The target is a polyketide cyclase from an unclassified Pseudonocardia. The binding site spans arginine-rich strands, adjoining loops and a hydrophobic helical patch.

Target sequence: MRTPTASATTTVAASPETVYHLVSDLPRMGEWSPENTGGRWVGTPTGPVVGARFAGTNRRGLRRWPTTTVVTDATPGRRFAFETRLGPVTAAEWIYEITPTGTGCEVTESWVDLRRAPVVAIGRVVTGVRDRAAFTRDMLTTTLEKLKATAERED

The starting design is a 64-residue minibinder that meets this site with two helices and the loop between them.

Starting sequence: SEDEKEYKELVEIVQKAVSNQVDDSKEFLEKTDDADEYYKYKDDFQLSIYDLILKFFERIKKRR

Backbone model:
């Protein structure tokens, strides 16, 4: 089990199933992600199952970049994880863990930095972010706040 | 410095290429919905970015 480079946790007054449906619906990720603007499933399968491939788009200010994503865990109501790739190399793993509580659930979003030096350099140029870990820590909180609001509204 | 100017030029080239890739990727997917073909296409693009960066560092190394 990899130790996350950054993670954040929030409580959500919605069922684990509601939260799982949202985090696994990658085309909607732009509704709570600070950088991702959505995308589409490529080929088959066309939904959130292990091995599914997703073509994502991202933006930060005036910068835009595409990502490719492969789903690595799809455990309804419990866990959803995927890897983002930069060409043939994996750049990161994103993990959503959902734990039932008496009044809803607890949601943890984790990021594992898998970049090596050449990928780090490219990422700084492409995104304009010099310290990806610090940036990601701040953005995990924002993402979870928006996800919480959406889940509680749609539950 | 001369190295700093060349670095800034590299950054601009890479940023533009990657930004254009967003639109190029959408056009590619309009023609095919095959994940293996799409990932090969993306692999080839990323390798071209690596090549640009490696060539820059080789030039800088030769000047030393």

All structures and effects described here are computed predictions, and none rests on a binding measurement. Each variant is made from, and compared with, the incumbent, the best design up to that point.

Changing Tyr50 to Trp in the binder's second helix is predicted to impair binding. Tyrosine rests against target Pro118 and Ile122, whereas tryptophan keeps only Ile122, suggesting that the larger ring fits this patch less well. Tyr50 stays.

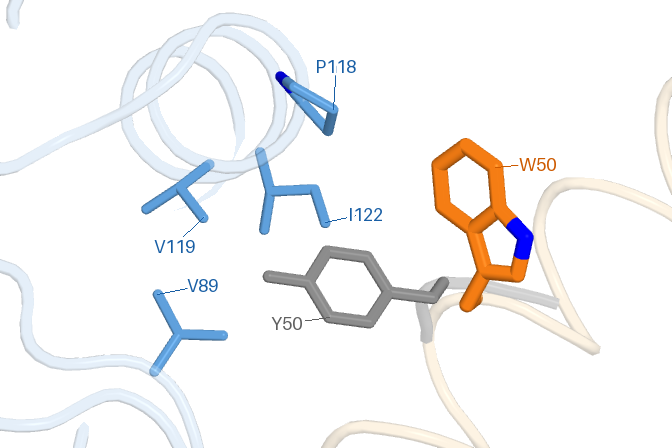
Binder Tyr50 to Trp near target Pro118 and Ile122, with the old side chain gray, the new one orange and target residues blue. The close-ups each come from a single predicted structure, whose polar contacts are dashed; some don't hold up in repeat predictions, and the text doesn't count them.

With Val18 to Asp in the first helix and Gln46 to His in the second, predicted affinity falls sharply. The model cannot place this variant reliably, and it is dropped. Val18 lies against target Trp65 and Val126, and Gln46 against Leu86 and Gly87. Burying a carboxylate at position 18 is a plausible cause, but the substitutions are not separated.

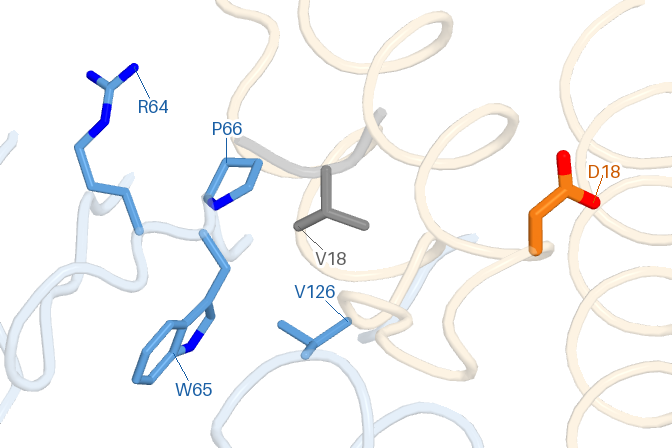
Binder Val18 to Asp, overlaid on the earlier design's pose, near target Trp65 and Val126.

Ile in place of Tyr39, in the second helix, comes out ahead in the prediction and becomes the incumbent. Isoleucine keeps the packing on target Arg53 and Thr68 but gives up Val70 and a hydrogen bond to the Thr69 backbone. First-helix contacts also shift, so the smaller side chain may let the binder settle differently; the local contacts alone do not explain the gain.

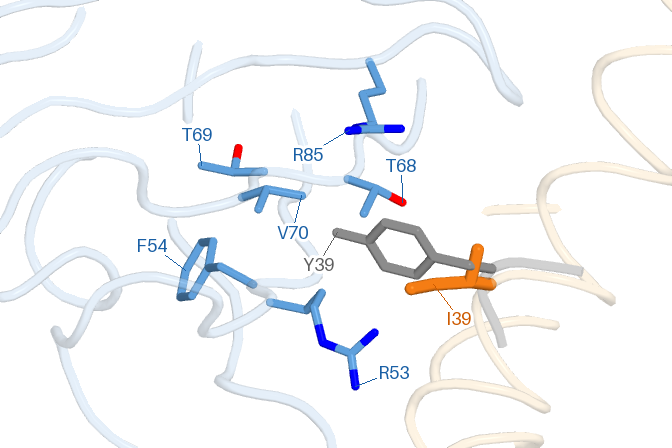
Binder Tyr39 to Ile near target Arg53, Thr68, Thr69 and Val70.

Together, Leu10 to Arg in the first helix and Asp33 to Asn in the loop are expected to enhance affinity. Position 10 loses its contact with target Val125, which binder Val11 and Gln15 now engage. Asn33 replaces a salt bridge to target Arg40 with a hydrogen bond and preserves the hydrogen bonds to the Gly43 backbone. Neither substitution can be credited alone, and both are carried forward.

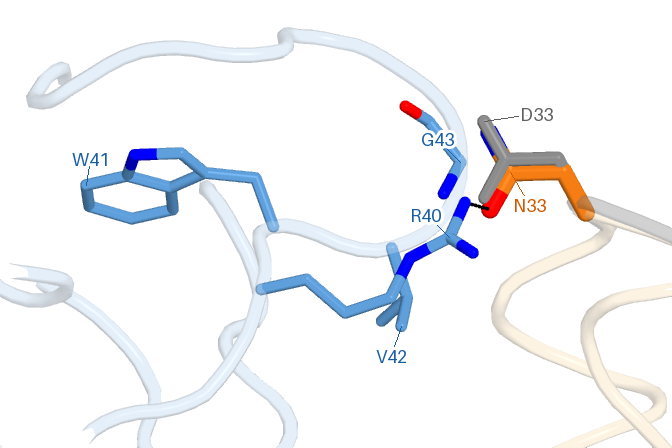
Binder Asp33 to Asn near target Arg40 and Gly43.

The variant with Leu54 to Trp, in the second helix, is less likely to bind, by the model. Leucine touches target Pro118 and Ile122, while tryptophan finds no stable partner, and binder Ile39 and Lys42 lose hold of target Thr68. The indole may be too bulky here, and Leu54 is retained.

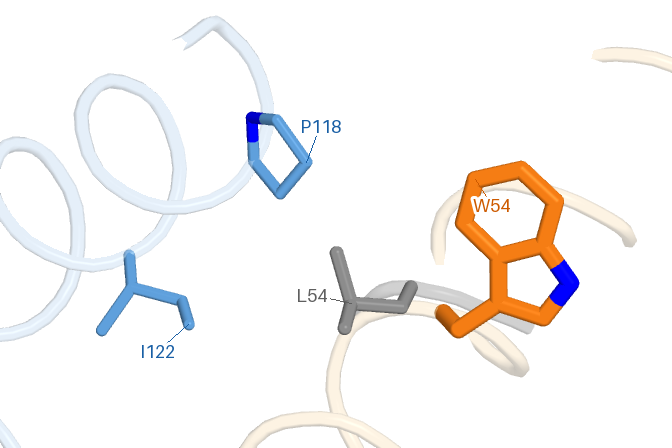
Binder Leu54 to Trp near target Pro118 and Ile122.

Substituting Tyr50 to Phe is predicted to improve binding, giving a new incumbent. By this stage the tyrosine sits against target Leu86, Ile122 and Val126, and phenylalanine keeps the same partners. The likely benefit is the removal of a hydroxyl from nonpolar surroundings, without the added bulk of tryptophan.

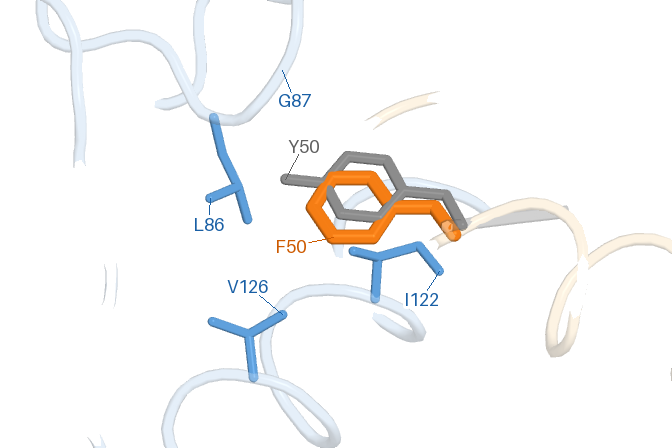
Binder Tyr50 to Phe near target Leu86, Ile122 and Val126.

Ile39 to Asp is expected to reduce affinity greatly and is not kept. Aspartate forms a salt bridge with target Arg53 but loses the packing on that residue and Thr68. A backbone hydrogen bond between binder Asn33 and target Gly43 also disappears. The charge pair apparently cannot replace a compact nonpolar contact.

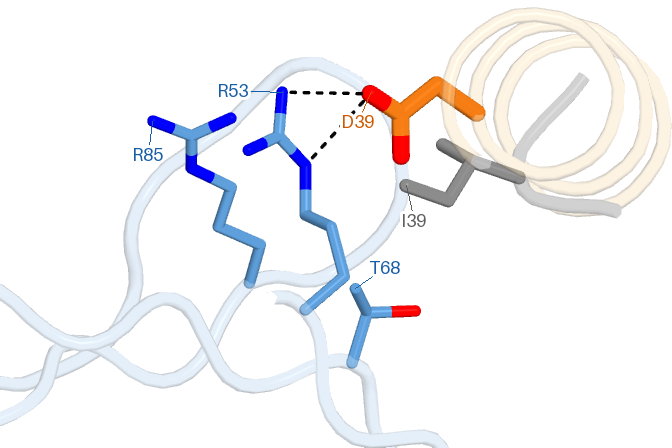
Binder Ile39 to Asp near target Arg53 and Thr68.

Gln21 to Lys, in the first helix, comes out far behind in the prediction and is discarded. Glutamine lies against target Pro66, and with lysine no dependable complex emerges. Repulsion from the arginine-rich strands is possible, though there are no modelled contacts to confirm it.

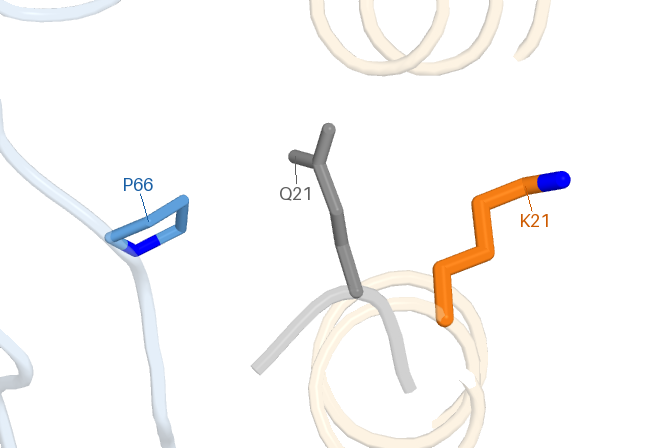
Binder Gln21 to Lys near target Pro66.

Predicted affinity falls when Gln46 changes to Ser, so the incumbent stands. Glutamine now hydrogen-bonds to the backbones of target Pro66 and Gly87 and also leans on Gly87. Serine keeps only the Gly87 hydrogen bond, probably because it is too short to span the gap.

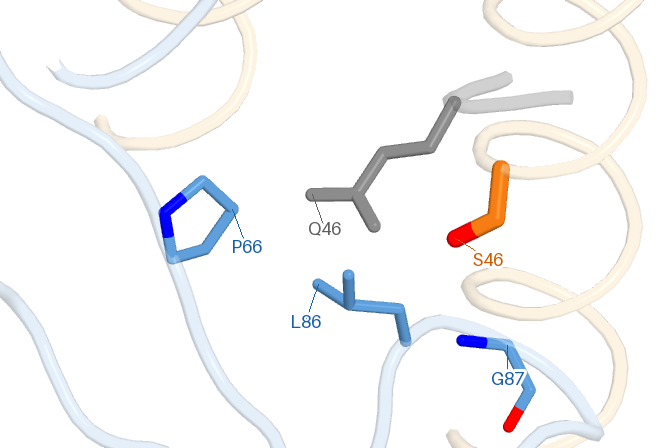
Binder Gln46 to Ser near target Pro66 and Gly87.

At the same position, Gln46 to Glu is predicted to impair binding severely and is also set aside. Glutamate touches target Leu86 and Gly87 and retains a hydrogen bond to the latter, but loses the one to Pro66. With serine, this suggests that both length and a neutral amide matter, since a carboxylate cannot donate to a backbone carbonyl.

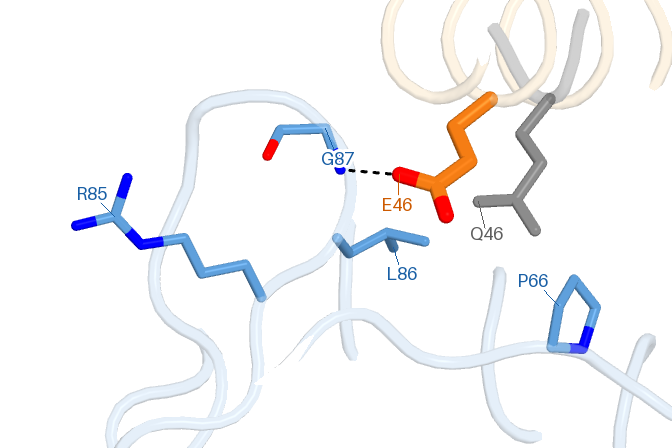
Binder Gln46 to Glu near target Pro66, Leu86 and Gly87.

Combining Gln15 to Ile with Val18 to Thr, both in the first helix, gives a variant that is less likely to bind, by the model. Ile15 still touches target Arg63 but loses glutamine's packing and backbone hydrogen bond at Val125. Thr18 keeps Val126 and trades Trp65 for a hydrogen bond to the Arg64 backbone. Either loss could be responsible, and neither substitution is adopted.

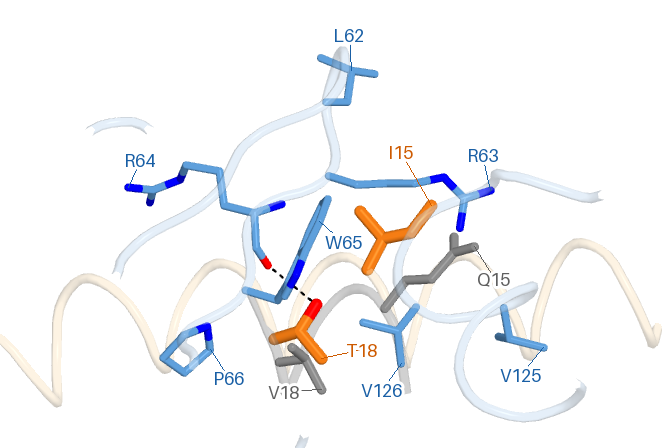
Binder Gln15 to Ile and Val18 to Thr near target Arg63, Arg64, Trp65, Val125 and Val126.

Val18 to Thr paired with Gln46 to Ser comes out behind in the prediction, leaving the incumbent unchanged. Here Thr18 keeps target Trp65 and Val126 while adding the Arg64 hydrogen bond, and Ser46 again misses Pro66. Serine is unfavorable by itself, so this variant says little about threonine.

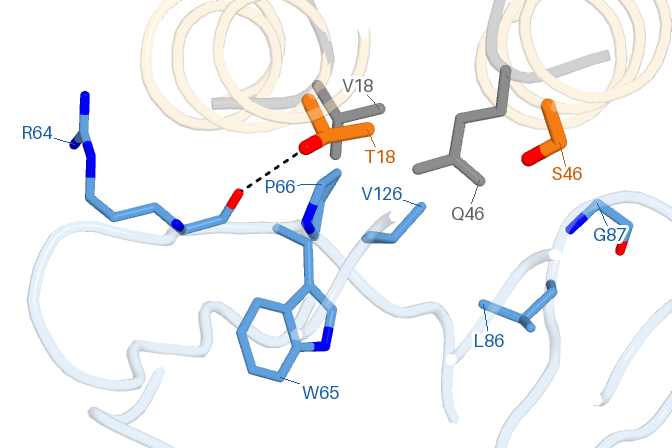
Binder Val18 to Thr and Gln46 to Ser near target Arg64, Trp65, Pro66, Gly87 and Val126.

In the second helix, Leu47 to Lys is expected to reduce affinity. Leucine covers target Pro88, whereas lysine makes no lasting contact, presumably because its charged tip prefers solvent to the proline ring. Leu47 remains.

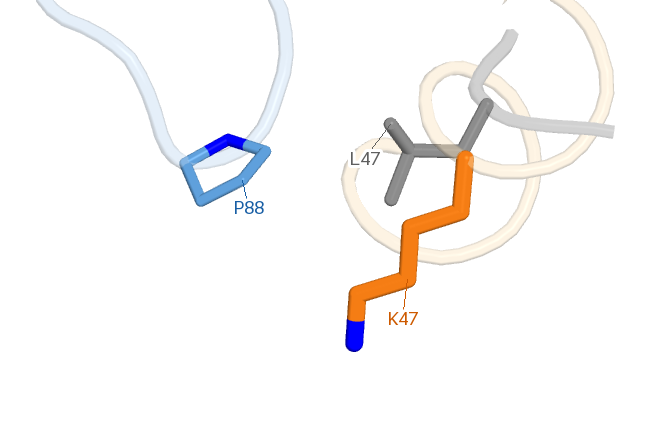
Binder Leu47 to Lys near target Pro88.

For Glu9 to Lys with Val18 to Thr, both in the first helix, predicted affinity falls and the pair is rejected. Position 9 has no persistent target contact in either form. Thr18 again exchanges target Trp65 for the Arg64 backbone, and binder Phe50 loses target Val126. A disturbed hydrophobic cluster is plausible, but an effect of the charge reversal cannot be excluded.

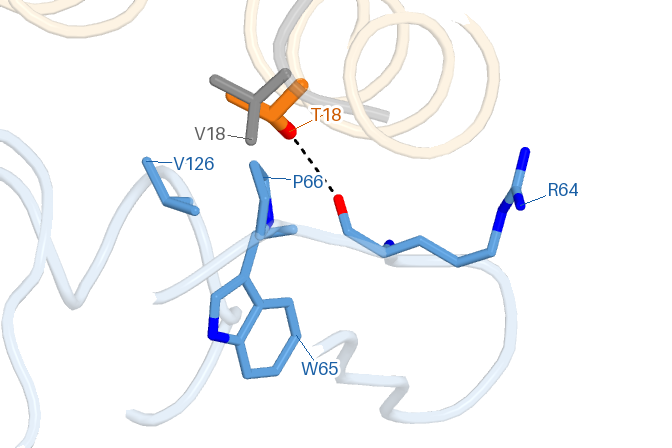
Binder Val18 to Thr near target Arg64, Trp65 and Val126.

Ala35 to Glu with Asp36 to Glu, at the start of the second helix, is far less likely to bind, by the model, and is not retained. Ala35 fits against target Val42 and Arg53, and Asp36 forms a salt bridge with Arg53. The variant has no reliable bound position. Crowding at position 35 could explain this, although the longer acid at 36 may contribute.

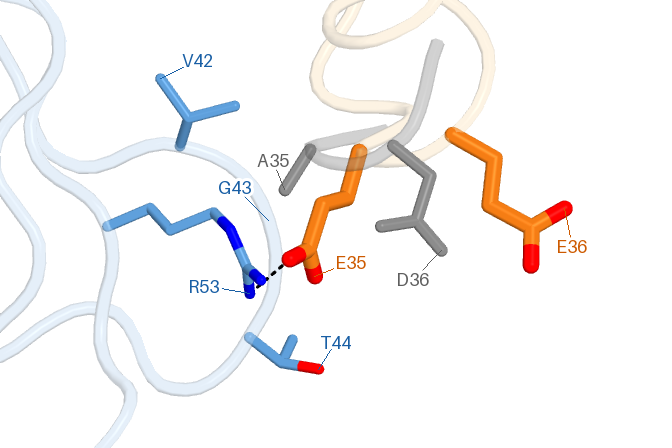
Binder Ala35 to Glu and Asp36 to Glu near target Val42 and Arg53.

Changing the loop residue Asn33 to Lys is predicted to impair binding heavily, and Asn33 stays. The hydrogen bonds to target Arg40 and Gly43 all vanish. Lysine is probably too long to reproduce them, and it brings a positive charge toward Arg40.

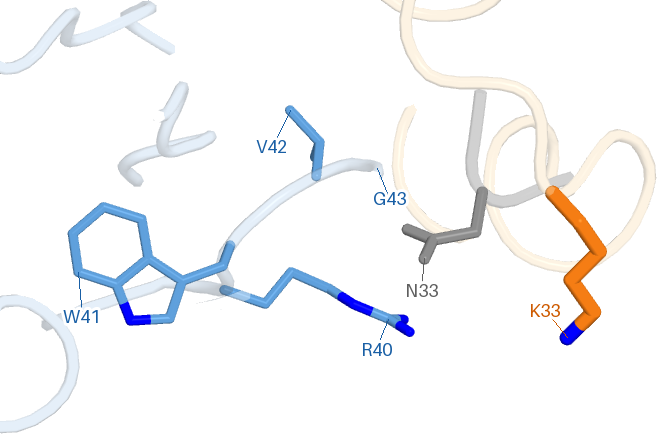
Binder Asn33 to Lys near target Arg40 and Gly43.

The best design overall is the incumbent carrying Leu10 to Arg, Asp33 to Asn, Tyr39 to Ile and Tyr50 to Phe. It comes out far ahead of the starting design in the prediction, and its interface is modelled with confidence.

Final sequence: SEDEKEYKERVEIVQKAVSNQVDDSKEFLEKTNDADEYIKYKDDFQLSIFDLILKFFERIKKRR

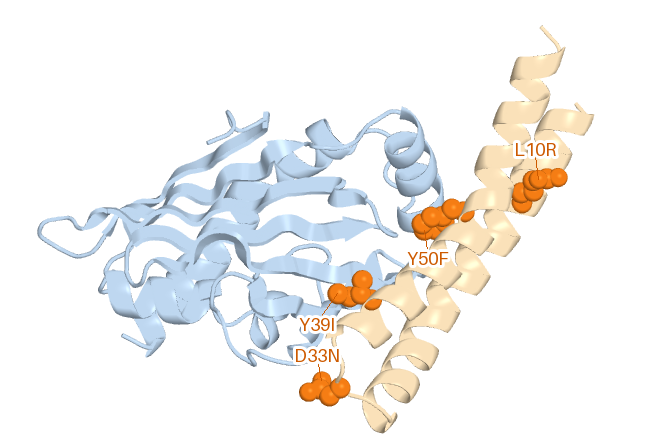
The final complex, with the target pale blue, the binder pale orange and the side chains that differ from the start shown as orange spheres.

The predictions favor moderately sized nonpolar side chains across the target's hydrophobic surface. Binder Phe50 and Leu54 cover the region around target Ile122, Val18 meets Trp65 and Val126, Leu47 covers Pro88, and Ile39 rests on Arg53 and Thr68. Neutral amides suit the target's exposed backbone, with binder Gln46 bridging Pro66 and Gly87, Asn33 holding Gly43 and Gln15 reaching Val125, although only Gln46 and Asn33 are tested singly. Binder Asp23, Asp36 and Asp43 pair with target Arg64, Arg53 and Arg85, but added acids are not favored merely because the site is rich in arginine. The predictions argue against Asp at binder position 39, Glu or Ser at 46, Trp at 50 or 54, and Lys at 21, 33 or 47. Less certainly, because the evidence comes from paired substitutions, they favor keeping position 18 nonpolar and position 35 small.